Mutating a nanobody against BolA

The target is the cell division protein BolA from Gammaproteobacteria, possibly a single domain of it: METNQVETLLKDALSLDEIIVKANGSHYEVIAVGTCFDGLRRLKREQLIYGPLMDTIKDGTIHAVSIRAFTPDEWQKERKFILPQ

The starting nanobody, numbered sequentially like the target, is: QVQLQESGGGLVQAGGSLRLTCALSERTYSIVTAGWFRQPPGKEREFVASLFWLLNLTHYTDSVKGRFTISRDNAENTLYLQMNSLKTEDTAVYYCAAARSFTRYSLEYFDYWGQGTQVTVSS

Structure prediction before any mutation:
């Protein structure tokens, strides 16, 4: 599954300001930024991301997913430590 | 810190059964995947089974399908591996493992590991 297909699934389901998806084979890293995460703890934020991906997880297309979910305010603070320099 | 401790290993005749237990000593709400790996004598550690918490989704290596069952007890922070119809090739040190991310079988994505428990299947 290509990274832009993962991005489209998440964008269609969630109100995101930014999304970055990296892949190594069937293993995906997702960075998502949006106000939909405001007031939510880590596991609840991850549940929002897993929801749209549920069918691809169940059918075995995605073998691993690591998630980092930020509000826009959190992303302003963290982006320089996460994005390639 | 999540700590994992396996128990239930031992010596058993081929065709027999064992139930492995993995106790997680700390809060597990940051764990989304748990699994069992094994290391046969003289071989590398290999995947056996995994359980994704959110969907209760299981995955098994082909050689154990239909014989082994992974499960958990949410109330007791305990992971199980029920091993039936054991074969001599199942002889190995069995390791419990846990991950903070969804992973089906990839060893490098498991963050926490137990010390292992020996299972020996005699003919």
């Amino acid at each position: 599954m290509e990274t832009n297909q993962v991005e489209t699934l998440l964008k269609d389901a969630l109100s995101l300001d930014e999304i970055i998806v990296k892949a190594n084979g069937s293993h995906y890293e997702v960075i998502a930024v949006g106000t939909c995460f405001d007031g939510l703890r880590r596991l609840k934020r991850e549940q929002l991301i897993y929801g749209p991906l549920m069918d691809t997880i169940k059918d075995g297309t995605i073998h691993a997913v690591s998630i980092r979910a930020f509000t826009p305010d959190e992303w302003q603070k963290e982006r320089k430590f996460i994005l390639p320099q | 810190q999540v700590q994992l401790q396996e128990s239930g290993g031992g010596l058993v005749q081929a065709g027999g059964s064992l139930r492995l237990t993995c106790a997680l000593s700390e809060r597990t709400y940051s764990i989304v995947t748990a699994g069992w790996f094994r290391q046969p004598p003289g071989k590398e550690r290999e995947f056996v089974a995994s359980l994704f918490w959110l969907l209760n989704l299981t995955h098994y290596t082909d050689s154990v399908k239909g014989r082994f069952t992974i499960s958990r007890d949410n109330a007791e922070n305990t992971l199980y591996l029920q091993m039936n119809s054991l074969k001599t090739e199942d002889t190995a040190v069995y390791y419990c493992a846990a991950a903070r991310s969804f992973t089906r079988y990839s060893l490098e994505y498991f963050d926490y590991w137990g010390q292992g428990t020996q299972v020996t299947v005699s003919s």

Every structure and binding outcome here comes from prediction, and none has been measured.

1. The nanobody's tyrosine 29 is mutated to leucine, phenylalanine 102 to tryptophan and tyrosine 109 to threonine. Tyr29 grazes the target's Leu43, and Tyr109 rests on its His27 and Ala64. Phe102, in the CDR3 loop, packs against the target's Tyr50, Ile57, Ile62, His63 and Ala64, with backbone hydrogen bonds to Tyr50 and Val65. The result is a predicted loss against the starting design, with no reliable docking. Tryptophan may be too bulky for so enclosed a site.

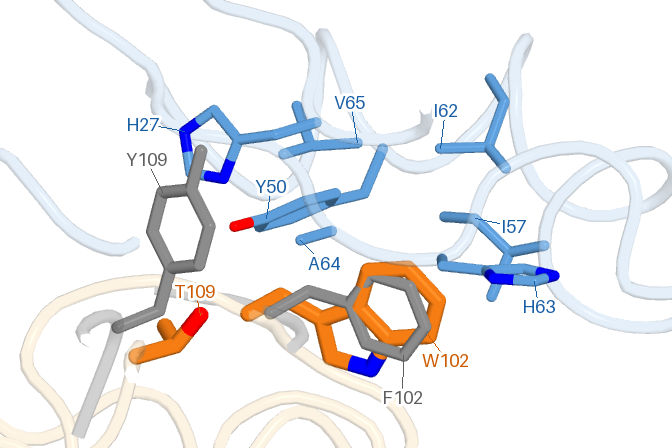
Phenylalanine 102 to tryptophan and tyrosine 109 to threonine near target His27, Tyr50 and Ile57, with old side chains gray, new ones orange and target residues blue. Here and below, any dashes link polar atoms that lie close in one sampled model; only those that persist from model to model count as bonds in the text.

2. The starting design, still the running best, has leucine 54 changed to tyrosine, leucine 57 to threonine, phenylalanine 102 to leucine and tyrosine 105 to arginine. Besides the Phe102 site, this involves CDR2, where Leu54 meets target Gln47 and Tyr50 and Leu57 meets target Ile57. Tyr105 packs against and hydrogen-bonds to target His63. A predicted loss follows, and the complex is uncertain. Removing rings at both 102 and 105 may cost too much packing.

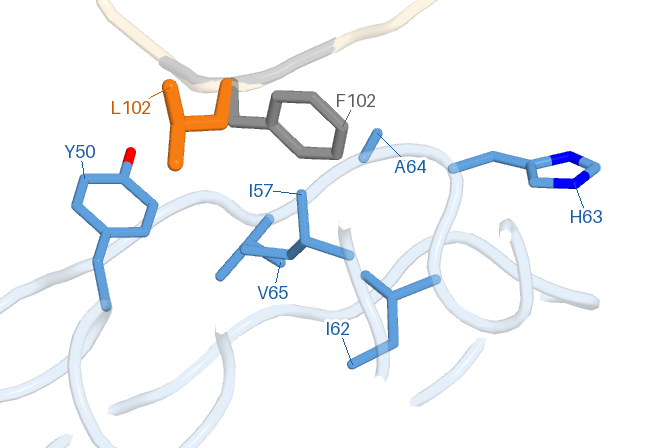
Phenylalanine 102 to leucine, overlaid on the earlier pose beside target Tyr50, Ile57 and Ile62.

3. Phenylalanine 52 goes to tyrosine, leucine 57 to phenylalanine, phenylalanine 102 to arginine and tyrosine 109 to histidine. Phe52 shares target Tyr50 and Ile57 with Phe102. This is a predicted loss, without a trustworthy pose. Arginine plausibly brings a charge into largely nonpolar surroundings.

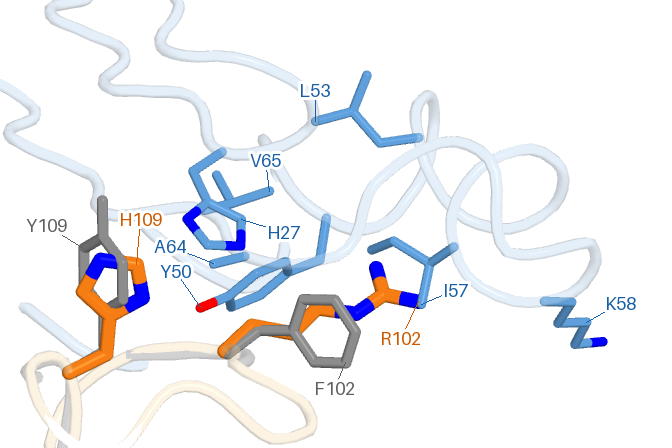
Phenylalanine 102 to arginine and tyrosine 109 to histidine, overlaid on the earlier pose near target His27, Tyr50 and Ile57.

4. The mutations are leucine 55 to phenylalanine, serine 101 to glycine, phenylalanine 102 to glycine and tyrosine 109 to leucine. Leu55 lies against target Met54 and Lys58, and Ser101 against target Ser66. The variant shows a predicted loss and no dependable placement. Adjacent glycines probably loosen CDR3 while emptying the space its ring fills.

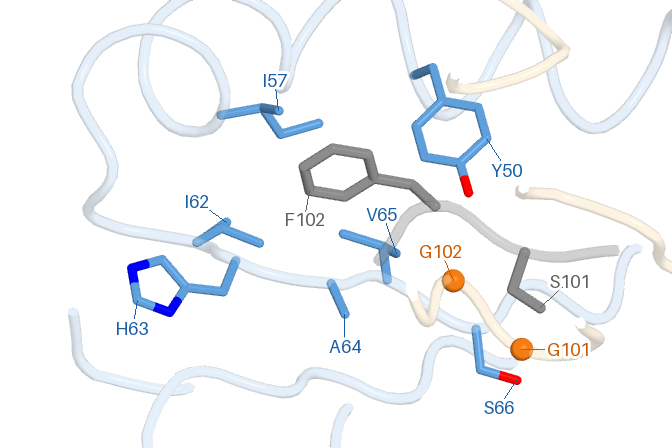
Serine 101 and phenylalanine 102 to glycine, with target Tyr50, Val65 and Ser66.

5. This round changes serine 101 to alanine, arginine 104 to lysine and serine 106 to arginine. Arg104 hydrogen-bonds to the backbone of target Ile57, and packs on and pairs backbones with target His63. Ser106 hydrogen-bonds to target His27. The outcome is a predicted loss with an unsettled interface. Crowding near His27 is one possible cause.

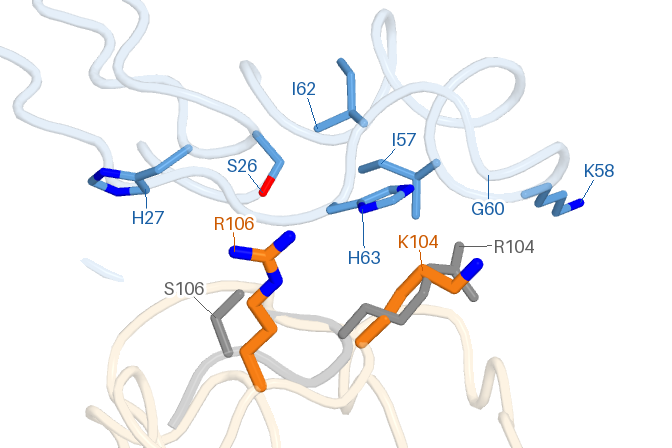
Arginine 104 to lysine and serine 106 to arginine, near target His27, Ile57 and His63.

6. Phenylalanine 52 is mutated to alanine, arginine 100 to tryptophan, threonine 103 to serine and tyrosine 105 to phenylalanine. Arg100 packs on target Arg42 and makes a backbone hydrogen bond to it, despite their like charges. Thr103 skims target His63 and Ala64. Together they bring a predicted loss, with no clear binding mode. Losing the ring at 52 or the hydroxyl at 105 could outweigh any relief of repulsion.

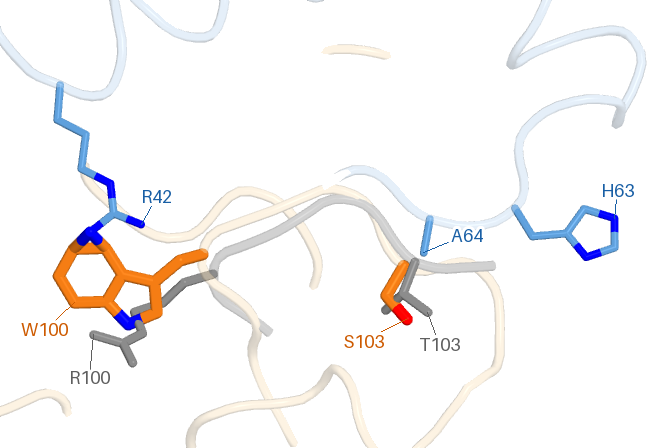
Arginine 100 to tryptophan and threonine 103 to serine, with target Arg42, His63 and Ala64.

7. Tyrosine 29 goes to tryptophan, phenylalanine 102 to leucine and tyrosine 109 to histidine. Of these, Phe102 has the broadest contact, bridging target helix and strand. The variant registers a predicted loss and fails to dock convincingly. Leucine is hydrophobic but may not fill the space of a flat ring.

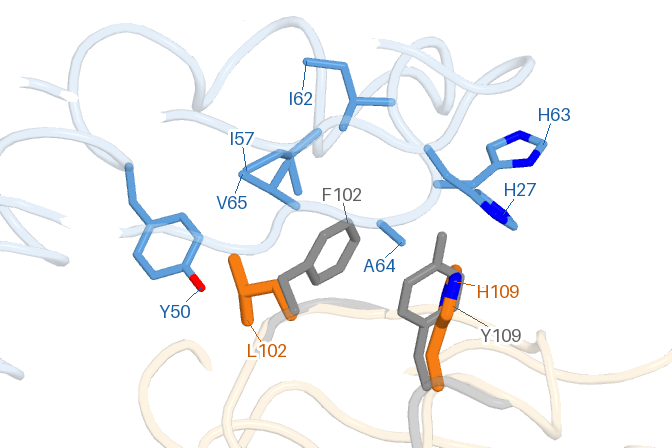
Phenylalanine 102 to leucine and tyrosine 109 to histidine, overlaid on the earlier pose near target His27, Tyr50 and Ala64.

8. The mutations are leucine 54 to phenylalanine, arginine 100 to lysine, phenylalanine 102 to leucine and tyrosine 105 to glycine. The original residues reach from target Arg42 past Tyr50 to His63. A predicted loss results, again without a credible pose. Lysine keeps the like charge, while glycine probably forfeits the hold of Tyr105 on His63.

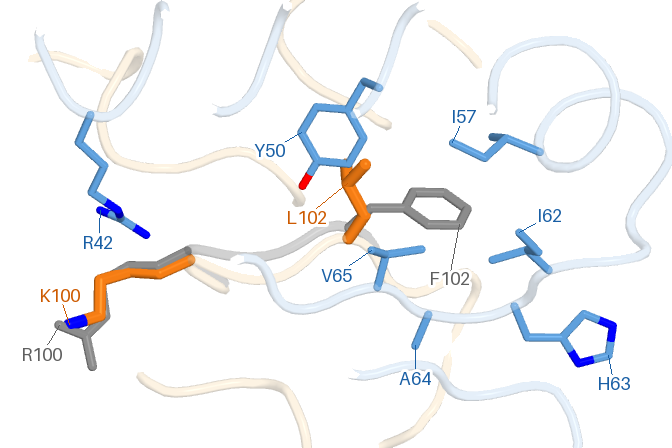
Phenylalanine 102 to leucine and arginine 100 to lysine, overlaid on the earlier pose with target Arg42, Tyr50 and Ile62.

9. Serine 30 is changed to aspartate, leucine 57 to glutamine and arginine 104 to histidine. Ser30 brushes target Arg42, while Leu57 and Arg104 both engage target Ile57. The combination is a predicted loss, its placement doubtful. Glutamine may suit that nonpolar side chain poorly, and histidine may lack the reach of arginine.

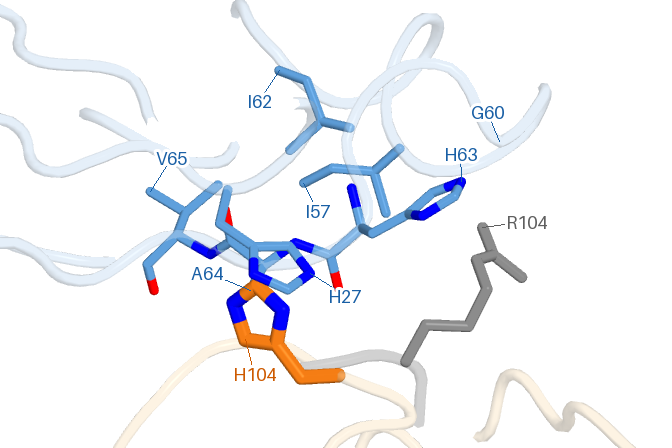
Arginine 104 to histidine, overlaid on the earlier pose near target Ile57, Gly60 and His63.

10. Phenylalanine 52 goes to methionine, arginine 100 to leucine, phenylalanine 102 to methionine and threonine 103 to phenylalanine. Both original phenylalanines press on target Tyr50 and Ile57. The round ends in a predicted loss, with no well-defined complex. Flexible methionines may be poor substitutes for rigid rings, though neither is tested alone.

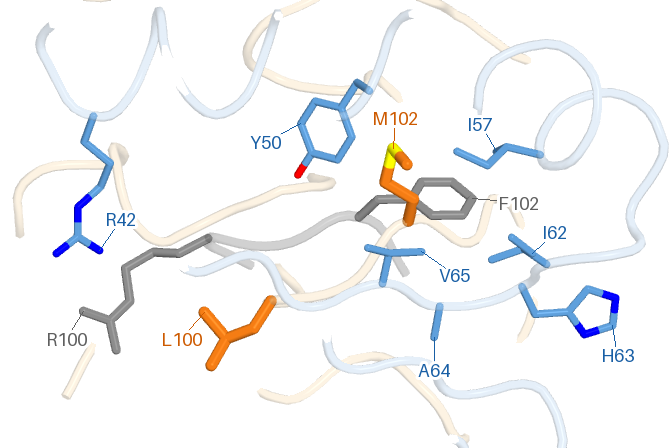
Phenylalanine 102 to methionine and arginine 100 to leucine, with target Arg42, Tyr50 and Ile57.

11. A single mutation, serine 106 to alanine, removes the hydroxyl that hydrogen-bonds to target His27. Predicted binding is essentially unchanged, and the starting design stays the running best. Ala106 only grazes His27, so the hydrogen bond appears dispensable.

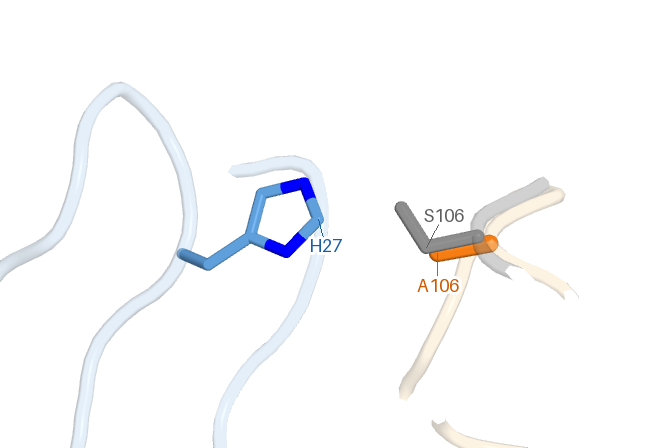
Serine 106 to alanine beside target His27.

12. Isoleucine 31 is mutated to leucine, phenylalanine 102 to tyrosine and tyrosine 109 to leucine. Ile31 has no lasting target contact, unlike Phe102 in its pocket and Tyr109 on target His27 and Ala64. This gives a predicted gain and becomes the running best. Tyr102 keeps the phenylalanine's contacts, adds packing on target Val65 and hydrogen-bonds to the backbone of target Ile62. Leu31 stays clear of the target, Leu109 only brushes Ala64, and Ser101 leaves target Ser66. The likeliest explanation, though not isolated, is a retained ring whose hydroxyl finds a backbone partner.

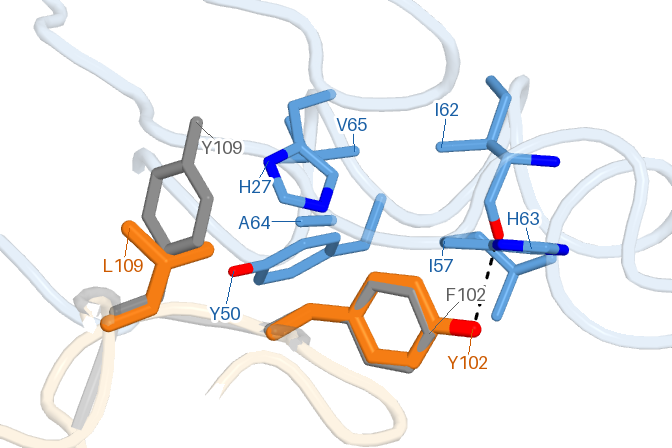
Phenylalanine 102 to tyrosine and tyrosine 109 to leucine, with target His27, Tyr50, Ile62 and Val65.

13. On that design, serine 30 goes to glycine, leucine 57 to isoleucine, threonine 103 to valine and arginine 104 to lysine. Ser30 now has no steady contact, Thr103 skims target His63 and Ala64, and Leu57 and Arg104 still engage target Ile57. A large predicted gain makes this the running best. The binder's Ile57 packs on target Ile57 and Lys58. Lys104 keeps the His63 contacts but now hydrogen-bonds to the backbone of target Gly60 and packs there, while positions 30 and 103 change little. Elsewhere, binder Leu55 reaches target Tyr50, His59 hydrogen-bonds to the backbone of target Ile57, and Ser101 regains target Ser66. A closer overall fit seems likely, but no single mutation can take credit, and Lys104 also appears in the loss of round 5.

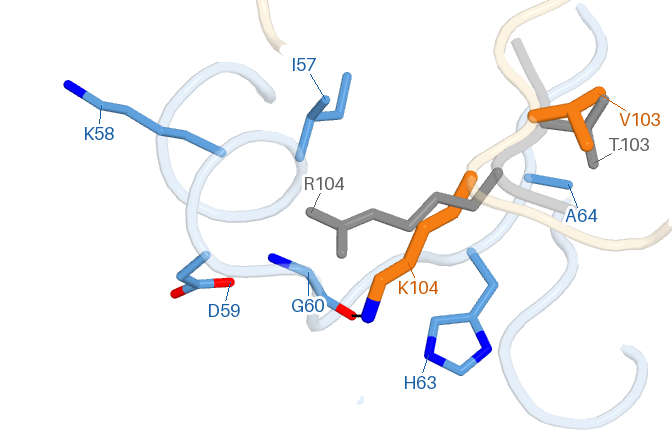
Arginine 104 to lysine and threonine 103 to valine, near target Ile57, Gly60 and His63.

14. Histidine 59 is changed to phenylalanine, replacing the CDR2 residue that hydrogen-bonds to the backbone of target Ile57. The mutation yields a predicted gain and joins the running best. Phe59 packs on Ile57 instead. Since nothing else is mutated, nonpolar cover here seems worth more than the hydrogen bond.

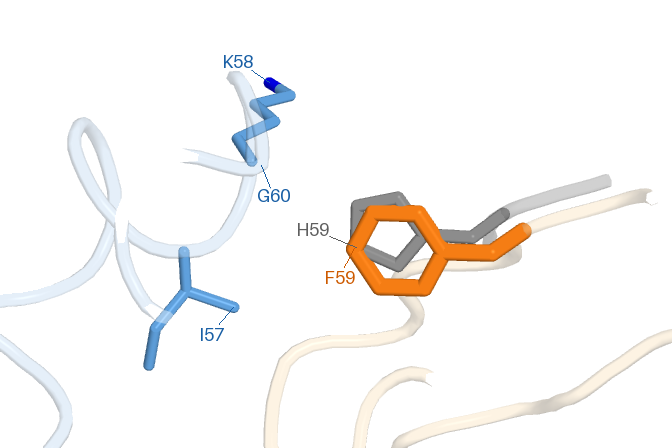
Histidine 59 to phenylalanine, with target Ile57, Lys58 and Gly60.

15. The mutations are glycine 30 to asparagine, leucine 54 to lysine, arginine 100 to serine and tyrosine 102 to glycine. Gly30 and Arg100 lie by target Arg42, Leu54 now packs on target Leu43, Gln47 and Tyr50, and Tyr102 fills the central pocket. The predicted loss is large, and no reliable pose remains. Emptying the pocket and putting a charge against the helix are both plausible causes.

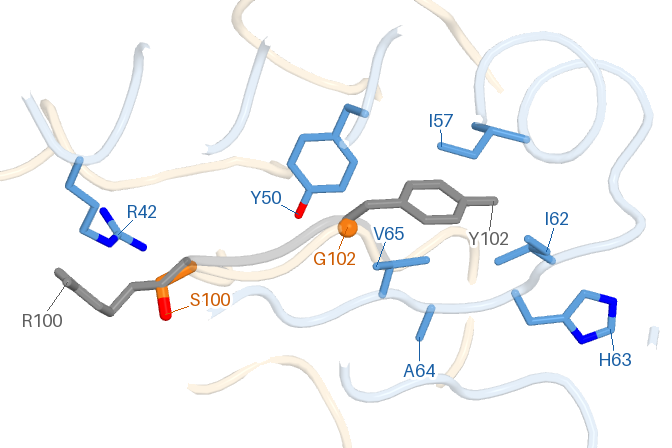
Tyrosine 102 to glycine and arginine 100 to serine, overlaid on the earlier pose with target Arg42, Tyr50 and Ile62.

16. Tyrosine 29 goes to arginine, at a CDR1 position without steady target contact in the running best. The prediction stays about level, and the mutation is not kept. Arg29 also stays off the target, which probably explains the tolerance.

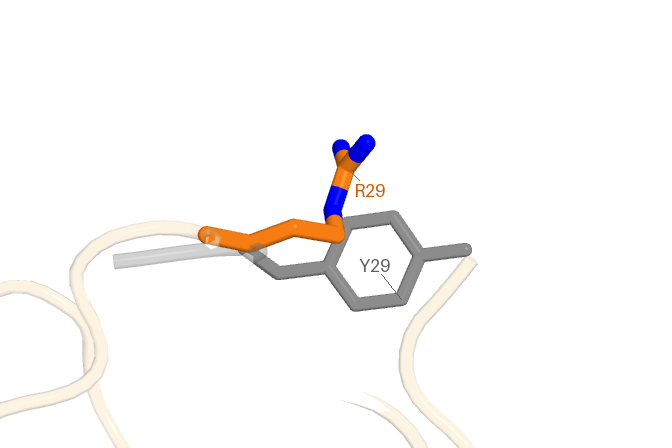
Tyrosine 29 to arginine, with no target residue near enough to draw.

17. Phenylalanine 52 is mutated to glutamate, leucine 54 to isoleucine and serine 101 to glutamate. Phe52 covers target Tyr50 and Ile57, Leu54 lies along the same helical face, and Ser101 meets target Ser66. A large predicted loss follows, with the docking uncertain. Glutamate at 52 would put a charge on a nonpolar patch, and at 101 it may be too long.

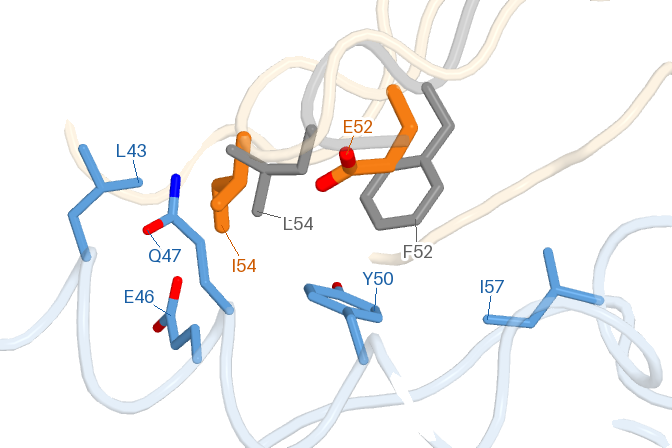
Leucine 54 to isoleucine and phenylalanine 52 to glutamate, near target Gln47, Tyr50 and Ile57.

18. Glycine 30 goes to arginine, leucine 55 to arginine and leucine 109 to isoleucine. Gly30 grazes target Arg42, Leu55 packs on target Tyr50 and Met54, and Leu109 now rests on target His27. The variant shows a large predicted loss and no convincing complex. Arg30 may repel Arg42, and Arg55 may disrupt hydrophobic packing.

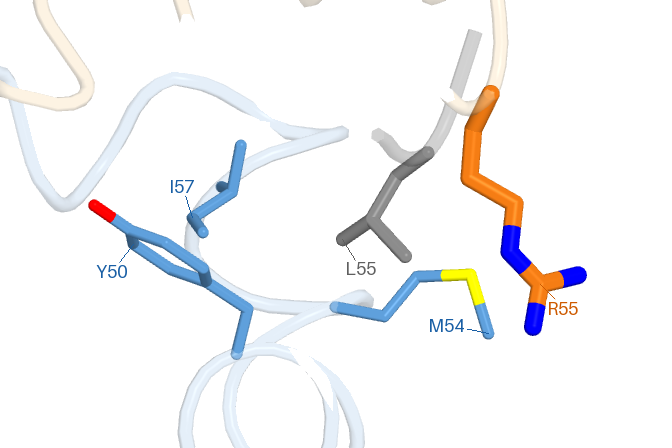
Leucine 55 to arginine, overlaid on the earlier pose with target Tyr50, Met54 and Ile57.

19. Serine 106 is changed to phenylalanine, replacing the hydrogen-bond partner of target His27. The result is a predicted loss. Phe106 packs on target His27 and His63, but Lys104 loses its packing on target Gly60. Since alanine is tolerated in round 11, bulk that shifts the loop is a likelier cause than the missing hydroxyl.

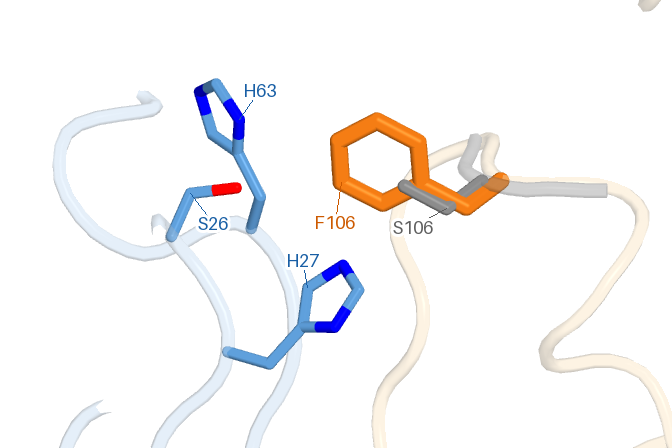
Serine 106 to phenylalanine, with target Ser26, His27 and His63.

The best design overall is that of round 14, which also carries the mutations of rounds 12 and 13. It shows a large predicted gain over the start and a confidently modelled interface: QVQLQESGGGLVQAGGSLRLTCALSERTYGLVTAGWFRQPPGKEREFVASLFWLLNITFYTDSVKGRFTISRDNAENTLYLQMNSLKTEDTAVYYCAAARSYVKYSLELFDYWGQGTQVTVSS

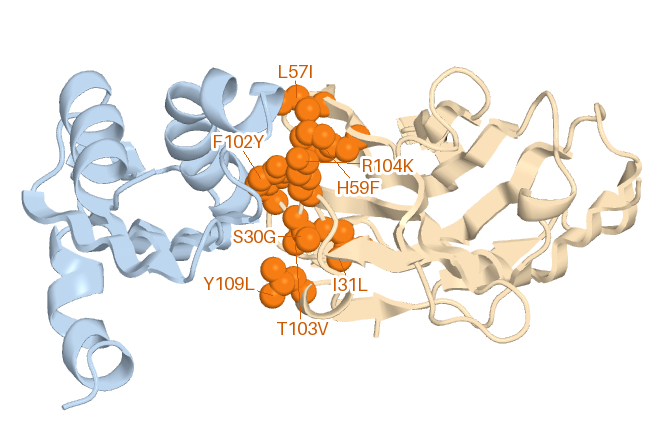
The final complex, with the target pale blue, the binder pale orange and side chains that differ from the start as orange spheres.

The predictions favor a binder that centers an aromatic ring among the target's Tyr50, Ile57 and Ile62 to Val65. Tyrosine at binder position 102 suits this pocket, adding a hydrogen bond to the Ile62 backbone. Every variant with a residue other than phenylalanine or tyrosine there is a predicted loss, although all carry other mutations too.

On the target's helical face, the predictions favor hydrophobic side chains from CDR2: phenylalanine at 52 and 59, leucine at 54 and 55, and isoleucine at 57. Of these, Phe59 alone is supported by a single mutation. Along the target's strand, the favored CDR3 pairs backbones with His63 and Val65, sets Lys104 by Gly60 and Tyr105 on His63, and keeps a small residue at 106. Position 29 appears tolerant, and whether the like charge of binder Arg100 beside target Arg42 is a liability remains unresolved. The changes to avoid, on these predictions, are removing the ring at 102, putting charges into the CDR2 patch and adding bulk at 106.